# An antibody Fv against a BrnT family toxin

The Fv covers a mixed surface on this bacterial BrnT family toxin: strands bearing nonpolar side chains, a helix and the proline-containing loop after it, and a charged helix near the C-terminus. All structures and outcomes here come from computational prediction of the interface, not from measurement.

Target: MADFQNDEGHLEFTWDPNKATSNESKHGVSFEEASTVFRDPLARIFDNEIHSIEEPREIIIGHSTRNRLLLVCFTERGNKPHIFSARPATRRERQDYERHTWL

Starting design: VH: QVQLVQSGAEVKKPGSSVKVSCKASGYTSVLVIFSWVRQAPGQGLEYLGYIYLLTNYANYNDKFKGRVTITADKSTSTAYMELSSLRSEDTAVYYCARSNIFSSEGPLEVWGQGTMVTVSS VL: DVVMTQSPLSLPVTLGQPASISCRSSQSLLALFGENMLYWFQQRPGQSPRRLIYKASNRASGVPDRFSGSGSGTDFTLKISRVEAEDVGVYYCMQDVQTQDTFGQGTKLEIK

Predicted complex (target, then binder):
Amino acid sequence: MADFQNDEGHLEFTWDPNKATSNESKHGVSFEEASTVFRDPLARIFDNEIHSIEEPREIIIGHSTRNRLLLVCFTERGNKPHIFSARPATRRERQDYERHTWL
Amino acid sequence: QVQLVQSGAEVKKPGSSVKVSCKASGYTSVLVIFSWVRQAPGQGLEYLGYIYLLTNYANYNDKFKGRVTITADKSTSTAYMELSSLRSEDTAVYYCARSNIFSSEGPLEVWGQGTMVTVSS
Amino acid sequence: DVVMTQSPLSLPVTLGQPASISCRSSQSLLALFGENMLYWFQQRPGQSPRRLIYKASNRASGVPDRFSGSGSGTDFTLKISRVEAEDVGVYYCMQDVQTQDTFGQGTKLEIK
């Protein structure tokens, strides 16, 4: 178990409270839990705007502190991650993540 | 806008250790990964490992078998790489590189100027 | 380990002519969302490397449009449509599908 809690830096997040409530209702994931994925050193980030959405969006896939593999959709605003949505990874997404994160 | 400035060249004897620093200046953040890559004279690039500044989690190339230690100081935005039990084969330019954890563009976005480490008997 | 193999290792080119560098990986670099974890770096003589192409086909900021990347899975190509004198240097491909990034051997581009 690494000493992640020895970090004195603060990572602050923003989100729309209405989207946070809707997301938790729909996916069973609070944005508070989603924010913990950003502390996962094995998380991977992908560009989610290819030929679709005008606002730049990214996806981080990694484990929350509740040990769930989540996909979190976000963008950087004012040096803070702004969370749009979060959900558990599908089986196929987990298989792909495990193939590309561990030897 | 972000610049990485590394410590100066070093001449070392076999069996000793070297510690190279890499300071980020300009706009800085704890939301970064610092990576270390070396290049022996006339040779290609070889990955050593990284540290995630926010968490201090470090990961290493298995080939170095515990000779490399990567640390960081969040308050100064500085990463350090220490290589122990030096051999002549460790003579190389040591680069640090950085990327923002939020960037989907991937690793090794910004590079330092390099630090020459010469190991000679 | 994922092994990255470049060809050619030495590439003499006439100014104004195209150049092409191949990179092959021992494993597929294709990840989620159709993204390939393949990167190209340029190192000019006496300088630090700089990133040219990220995720196989995207030019990094400030990279001239004469540089392009293509490929998917295990086979990738860096192309320079018209070589200029400033393009002299060594070009490296790199994979990032695992926490242990590995580089190709490098391709030295020279002007004939």

Binder residues are marked VH or VL, and unmarked residues belong to the target. Numbering is sequential along each chain, without an antibody scheme. Each variant is built on and compared with the reference, the best design so far.

## CDR-H3 along the strands

VH Ser103, which only grazes Ile45, changes to Gly. The prediction is essentially level, and the starting design remains the reference. The glycine backbone hydrogen-bonds to Glu58 and VH Ile101 meets Ile45, but VH Tyr52 loses Arg39 and VH Phe102 loses Phe38, so gains and losses may cancel.

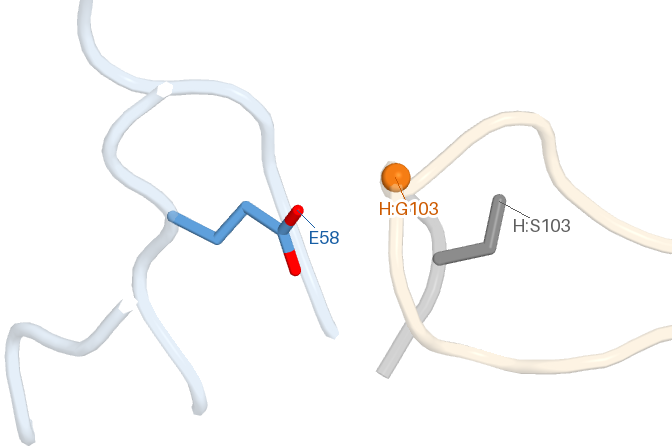
VH Ser103 to Gly beside Glu58, with the old side chain gray, the new one orange and target residues blue. Each close-up shows one of several predicted models, with close polar atoms joined by dashes; a bond that most other predictions lack is treated as absent in the text.

Next door, VH Ser104 rests against Ile45 and Phe46 and changes to Met. The modelled interaction gets weaker. The variant has no reliably predicted pose; one possibility is that a long side chain lacks room so close to the strand.

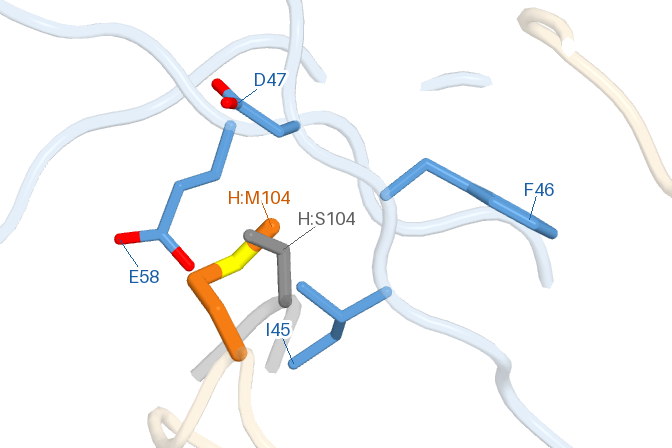
VH Ser104 to Met, with Ile45, Phe46, Asp47 and Glu58.

## The VL loops at Phe46 and the C-terminal helix

VL Leu32 to Tyr alters a CDR-L1 residue that lies among Phe46, Ile61, Glu93 and Asp96, with a backbone hydrogen bond to Asp96. This variant comes out far behind in the prediction. Its placement is uncertain, though a rigid ring with a polar tip may fit poorly in this partly nonpolar recess.

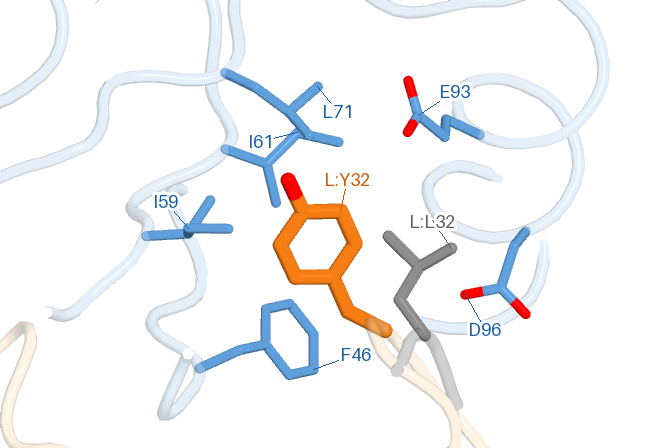
VL Leu32 to Tyr, laid onto the reference pose among Phe46, Ile59, Ile61, Leu71, Glu93 and Asp96.

VL Leu32 to Phe puts a ring without the hydroxyl in the same surroundings. Predicted binding weakens, though less than with Tyr. Again no dependable pose emerges, but the pair suggests that the ring carries a cost and the hydroxyl adds to it.

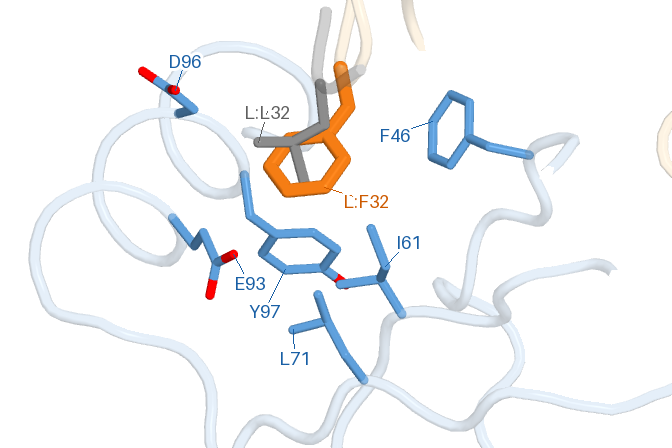
VL Leu32 to Phe, with Phe46, Ile61, Leu71, Glu93, Asp96 and Tyr97.

In CDR-L3, VL Gln98 touches the target's terminal Leu103 and changes to Leu. The modelled interaction holds steady, and the change is not kept. The leucine contacts Thr101 instead, apparently trading one contact on the tail for another of similar worth.

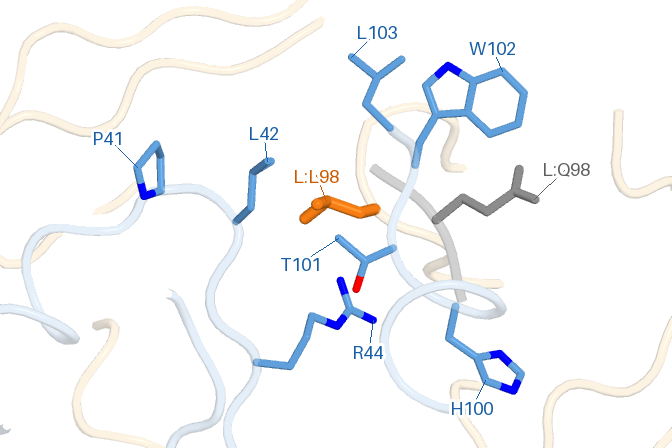
VL Gln98 to Leu, with Leu42, Arg44 and the stretch from His100 to Leu103.

VL Ala31 to Asn replaces a CDR-L1 residue lying against Phe46 and His100. The modelled interaction gets much weaker. No trustworthy contacts are available, but a larger, polar amide plausibly fits badly where a methyl group meets an aromatic ring.

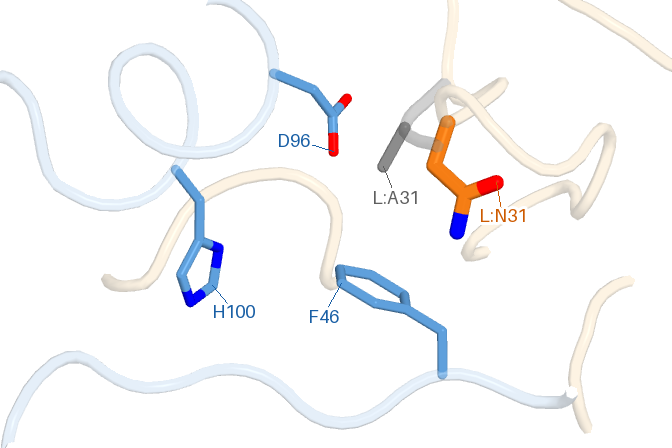
VL Ala31 to Asn, with Phe46, Asp96 and His100.

VL Thr99, in CDR-L3, lightly brushes Leu42 and Thr101 and changes to Ile. The variant comes out ahead in the prediction and becomes the reference. The isoleucine lies against His100, and their backbones share a hydrogen bond. VH Tyr57 gains Leu42 and VL Val97 shifts its packing from His100 to Arg99, while VH Phe102 loses Phe74 and Glu76. Isoleucine keeps threonine's branching with more nonpolar surface, which may seat the loop better against the helix.

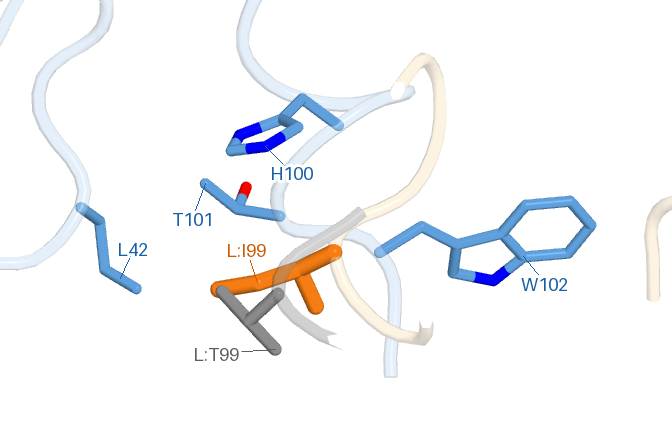
VL Thr99 to Ile, with Leu42, His100, Thr101 and Trp102.

## The Pro41 loop, the Phe46 strand and the rim

VH Tyr57 to Val shortens a CDR-H2 side chain that covers Pro41 and Leu42. Little moves in predicted strength, so the reference stands. Valine keeps Pro41 but not Leu42, and VL Val97 loses Arg99, suggesting that those lost contacts contribute little.

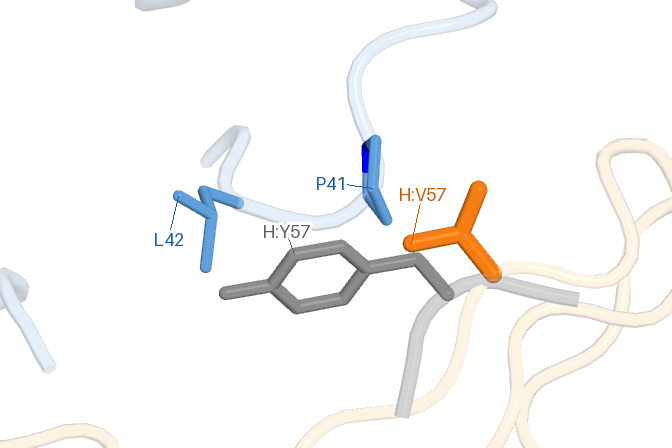
VH Tyr57 to Val, with Pro41 and Leu42.

VL Ala31 to Asn recurs, now alongside VL Ile99 and with the alanine resting on Phe46 alone. The variant falls far behind in the prediction. Its pose is again unresolved, and the same result in both backgrounds points to a local need for a small or nonpolar residue.

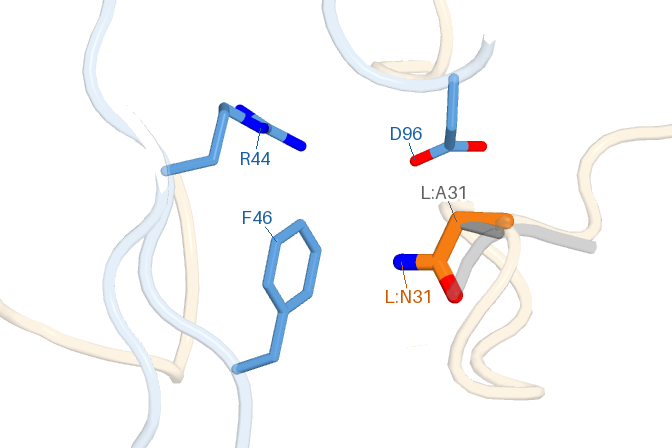
VL Ala31 to Asn, with Arg44, Phe46 and Asp96.

VL Phe33, whose ring meets Phe46 and Ile59 from CDR-L1, changes to Asn. Modelled binding weakens sharply. The complex cannot be placed with confidence, but a short amide is unlikely to replace a ring's cover over these hydrophobic side chains.

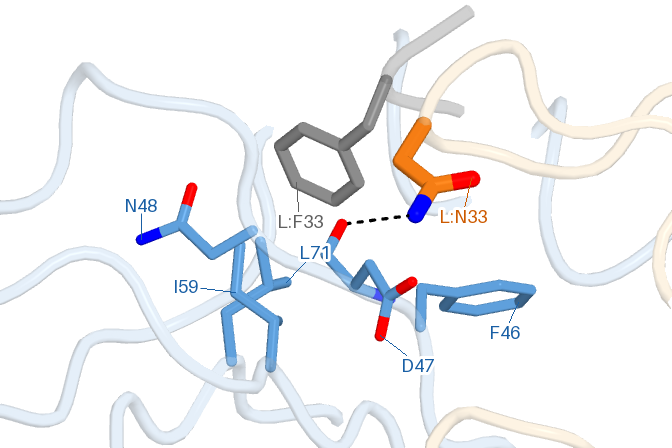
VL Phe33 to Asn, with Phe46, Asp47, Asn48, Ile59 and Leu71.

VH Thr28 to Tyr enlarges a CDR-H1 residue with no consistent target contact. The prediction is about even, and threonine stays. Tyrosine finds no lasting partner either, so the position probably lies outside the working interface.

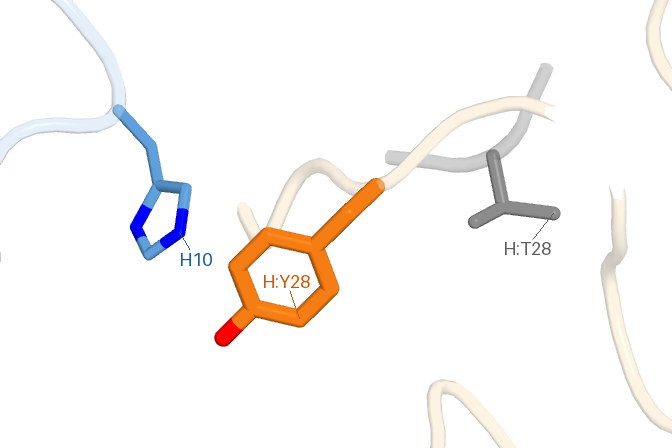
VH Thr28 to Tyr, with His10.

VL Glu35 changes to Ile in CDR-L1. The glutamate leans on Phe46 and hydrogen-bonds to the backbone of Asp47, close to that residue's own negative charge. The modelled interaction gets weaker. Isoleucine keeps Phe46 but cannot make that bond; VH Ser104 also loses Ile45 and its bond to Asp47, and VL Ser28 loses its backbone bond to Arg99. These losses seem to outweigh both the relief of charge repulsion and the new packing of VH Ile101 on Ile45 and VH Phe102 on Phe74 and Glu76.

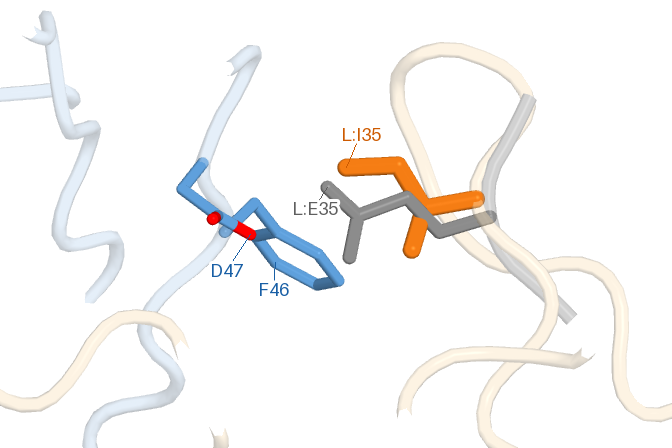
VL Glu35 to Ile, with Phe46 and Asp47.

## CDR-H3 and CDR-H2, from the strands to the Phe38 helix

VH Ser103, still only skimming Ile45, changes to Ile. The variant ties with the reference in the prediction and is set aside. The new side chain scarcely reaches Glu58, while VH Ile101 gains Ile45. As with Gly, the result suggests that this side chain matters little.

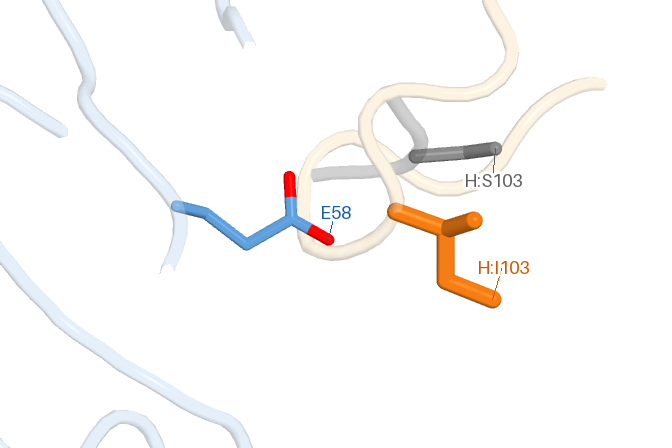
VH Ser103 to Ile, with Glu58.

VH Ile101 to Phe replaces a CDR-H3 residue in marginal contact with Asp40 and Ile45. The modelled interaction gets stronger, and the change is carried into the reference. The ring lies against Phe38, Asp40, Pro41 and Ile60, and VH Phe102 regains Phe74. Phenylalanine appears to fill a largely nonpolar hollow between helix, loop and strand that isoleucine leaves open.

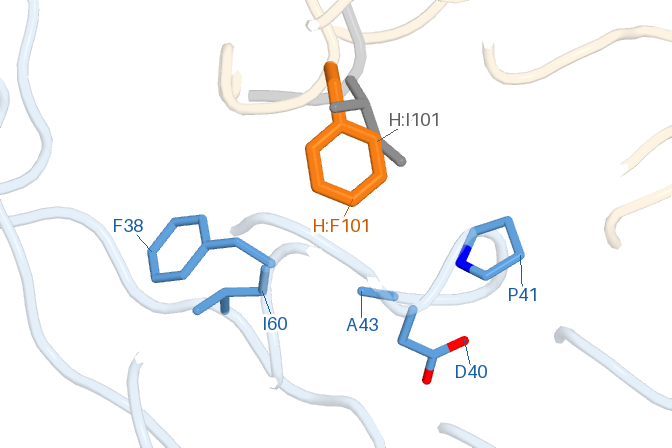
VH Ile101 to Phe, with Phe38, Asp40, Pro41, Ala43 and Ile60.

VH Tyr57, over Pro41 and Leu42, changes to Phe. Predicted binding is much the same, and tyrosine is retained. Both contacts persist, so the hydroxyl looks dispensable; taken with Val, this suggests that nonpolar contact with Pro41 is enough.

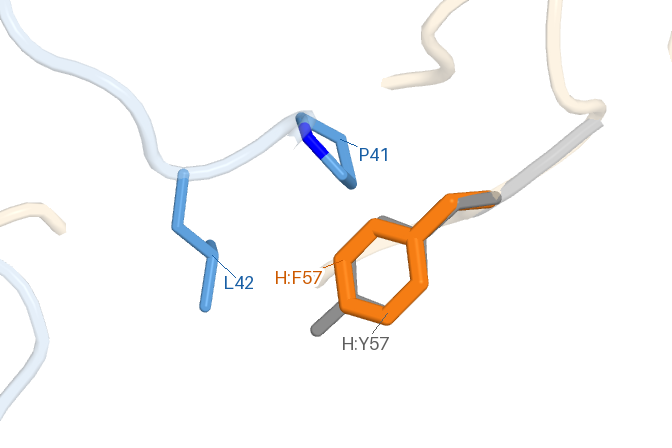
VH Tyr57 to Phe, with Pro41 and Leu42.

VH Thr55 to Asp puts a negative charge at a CDR-H2 position that sits against Arg39. The variant comes out behind in the prediction. Aspartate makes only glancing contact with Arg39 and Pro41 and forms no salt bridge, so it probably gives up threonine's packing for little in return.

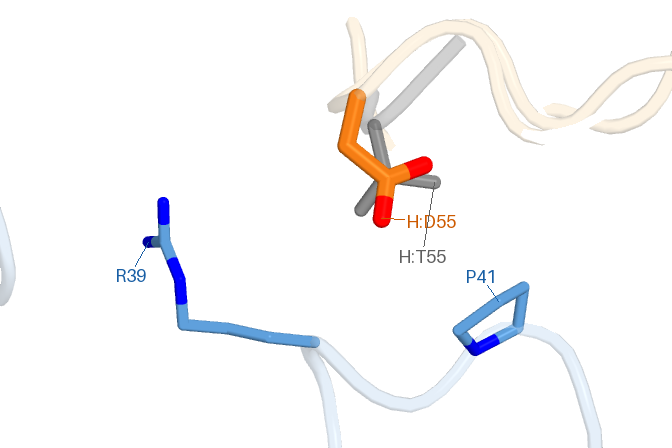
VH Thr55 to Asp, with Arg39 and Pro41.

## CDR-L1 and CDR-H1 on the flanks

VL Leu32 to Phe returns on the current reference, where the leucine contacts Phe46, Glu93 and Asp96. The modelled interaction gets weaker. The ring keeps those partners and adds Ile61 and Tyr97; elsewhere, VH Tyr27 gains Asn79, VH Leu31 gains Pro81 and VL Ile99 gains Leu42. However, hydrogen bonds from VH Tyr50 to Pro41 and from VL Ser28 to Arg99 disappear, and VH Phe101 loses Asp40. The bulkier residue may shift the whole Fv, at a cost that extra packing does not repay.

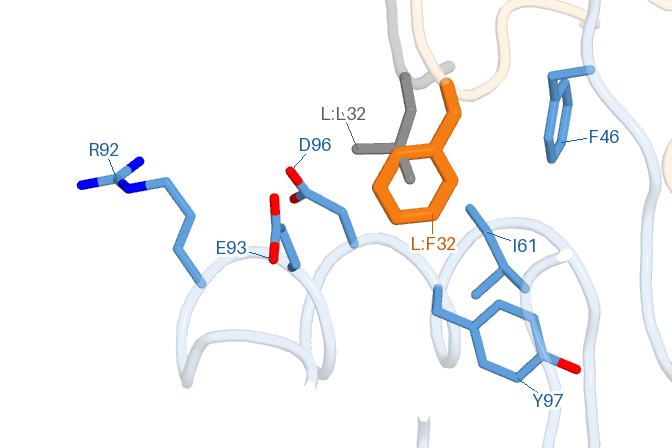
VL Leu32 to Phe, with Phe46, Ile61, Arg92, Glu93, Asp96 and Tyr97.

VH Leu31, which touches Leu11 from CDR-H1, changes to Phe. This variant moves ahead in the prediction and takes over as the reference. The ring settles against Glu12, Phe13 and Pro81, while VH Phe102 gains Pro81 and VL Leu32 gains Arg92. Aromatic rings pack well with proline and with each other, which likely explains the gain.

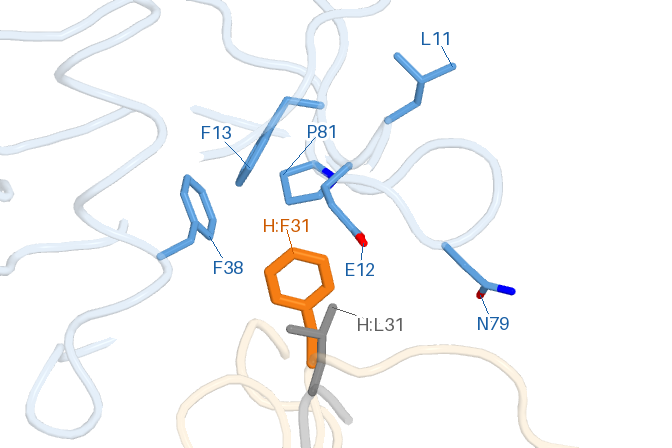
VH Leu31 to Phe, with Leu11, Glu12, Phe13, Phe38, Asn79 and Pro81.

## The whole interface

The best design combines VL Thr99 to Ile, VH Ile101 to Phe and VH Leu31 to Phe. It comes out far ahead of the start in the prediction, with a confidently modelled interface.

Final design: VH: QVQLVQSGAEVKKPGSSVKVSCKASGYTSVFVIFSWVRQAPGQGLEYLGYIYLLTNYANYNDKFKGRVTITADKSTSTAYMELSSLRSEDTAVYYCARSNFFSSEGPLEVWGQGTMVTVSS VL: DVVMTQSPLSLPVTLGQPASISCRSSQSLLALFGENMLYWFQQRPGQSPRRLIYKASNRASGVPDRFSGSGSGTDFTLKISRVEAEDVGVYYCMQDVQIQDTFGQGTKLEIK

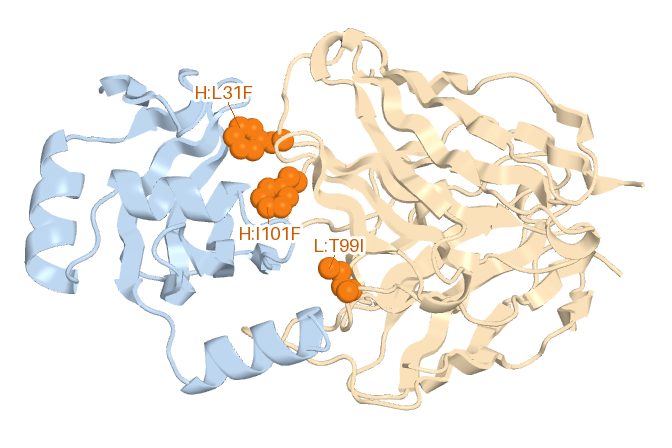
The final complex, with the target pale blue, the binder pale orange and the side chains that differ from the start as orange spheres.

The predictions favor a closely fitted, mostly nonpolar CDR-L1 around Phe46: small Ala at VL 31, aliphatic Leu at VL 32 and aromatic Phe at VL 33. They also favor hydrogen-bonding side chains beside Asp47, namely VL Glu35 and the compact VH Ser104. Added hydrophobic bulk is favored at VH 101, with Phe reaching Phe38, Pro41 and Ile60; at VH 31, with Phe against Phe13 and Pro81; and at VL 99, with Ile against Leu42 and His100.

VH Phe102 adds aromatic packing, and VH Tyr50, VH Tyr52 and VL Lys55 hydrogen-bond to the target's backbone, though no variant tests these residues. VH positions 28, 57 and 103 and VL position 98 tolerate the changes tried without predicted benefit.

The models argue against aromatic rings at VL 32, Asn at VL 31 or VL 33, and Met at VH 104. They also argue against choosing by charge alone: both removing the acid at VL 35 near Asp47 and adding one at VH 55 near Arg39 weaken the modelled interaction.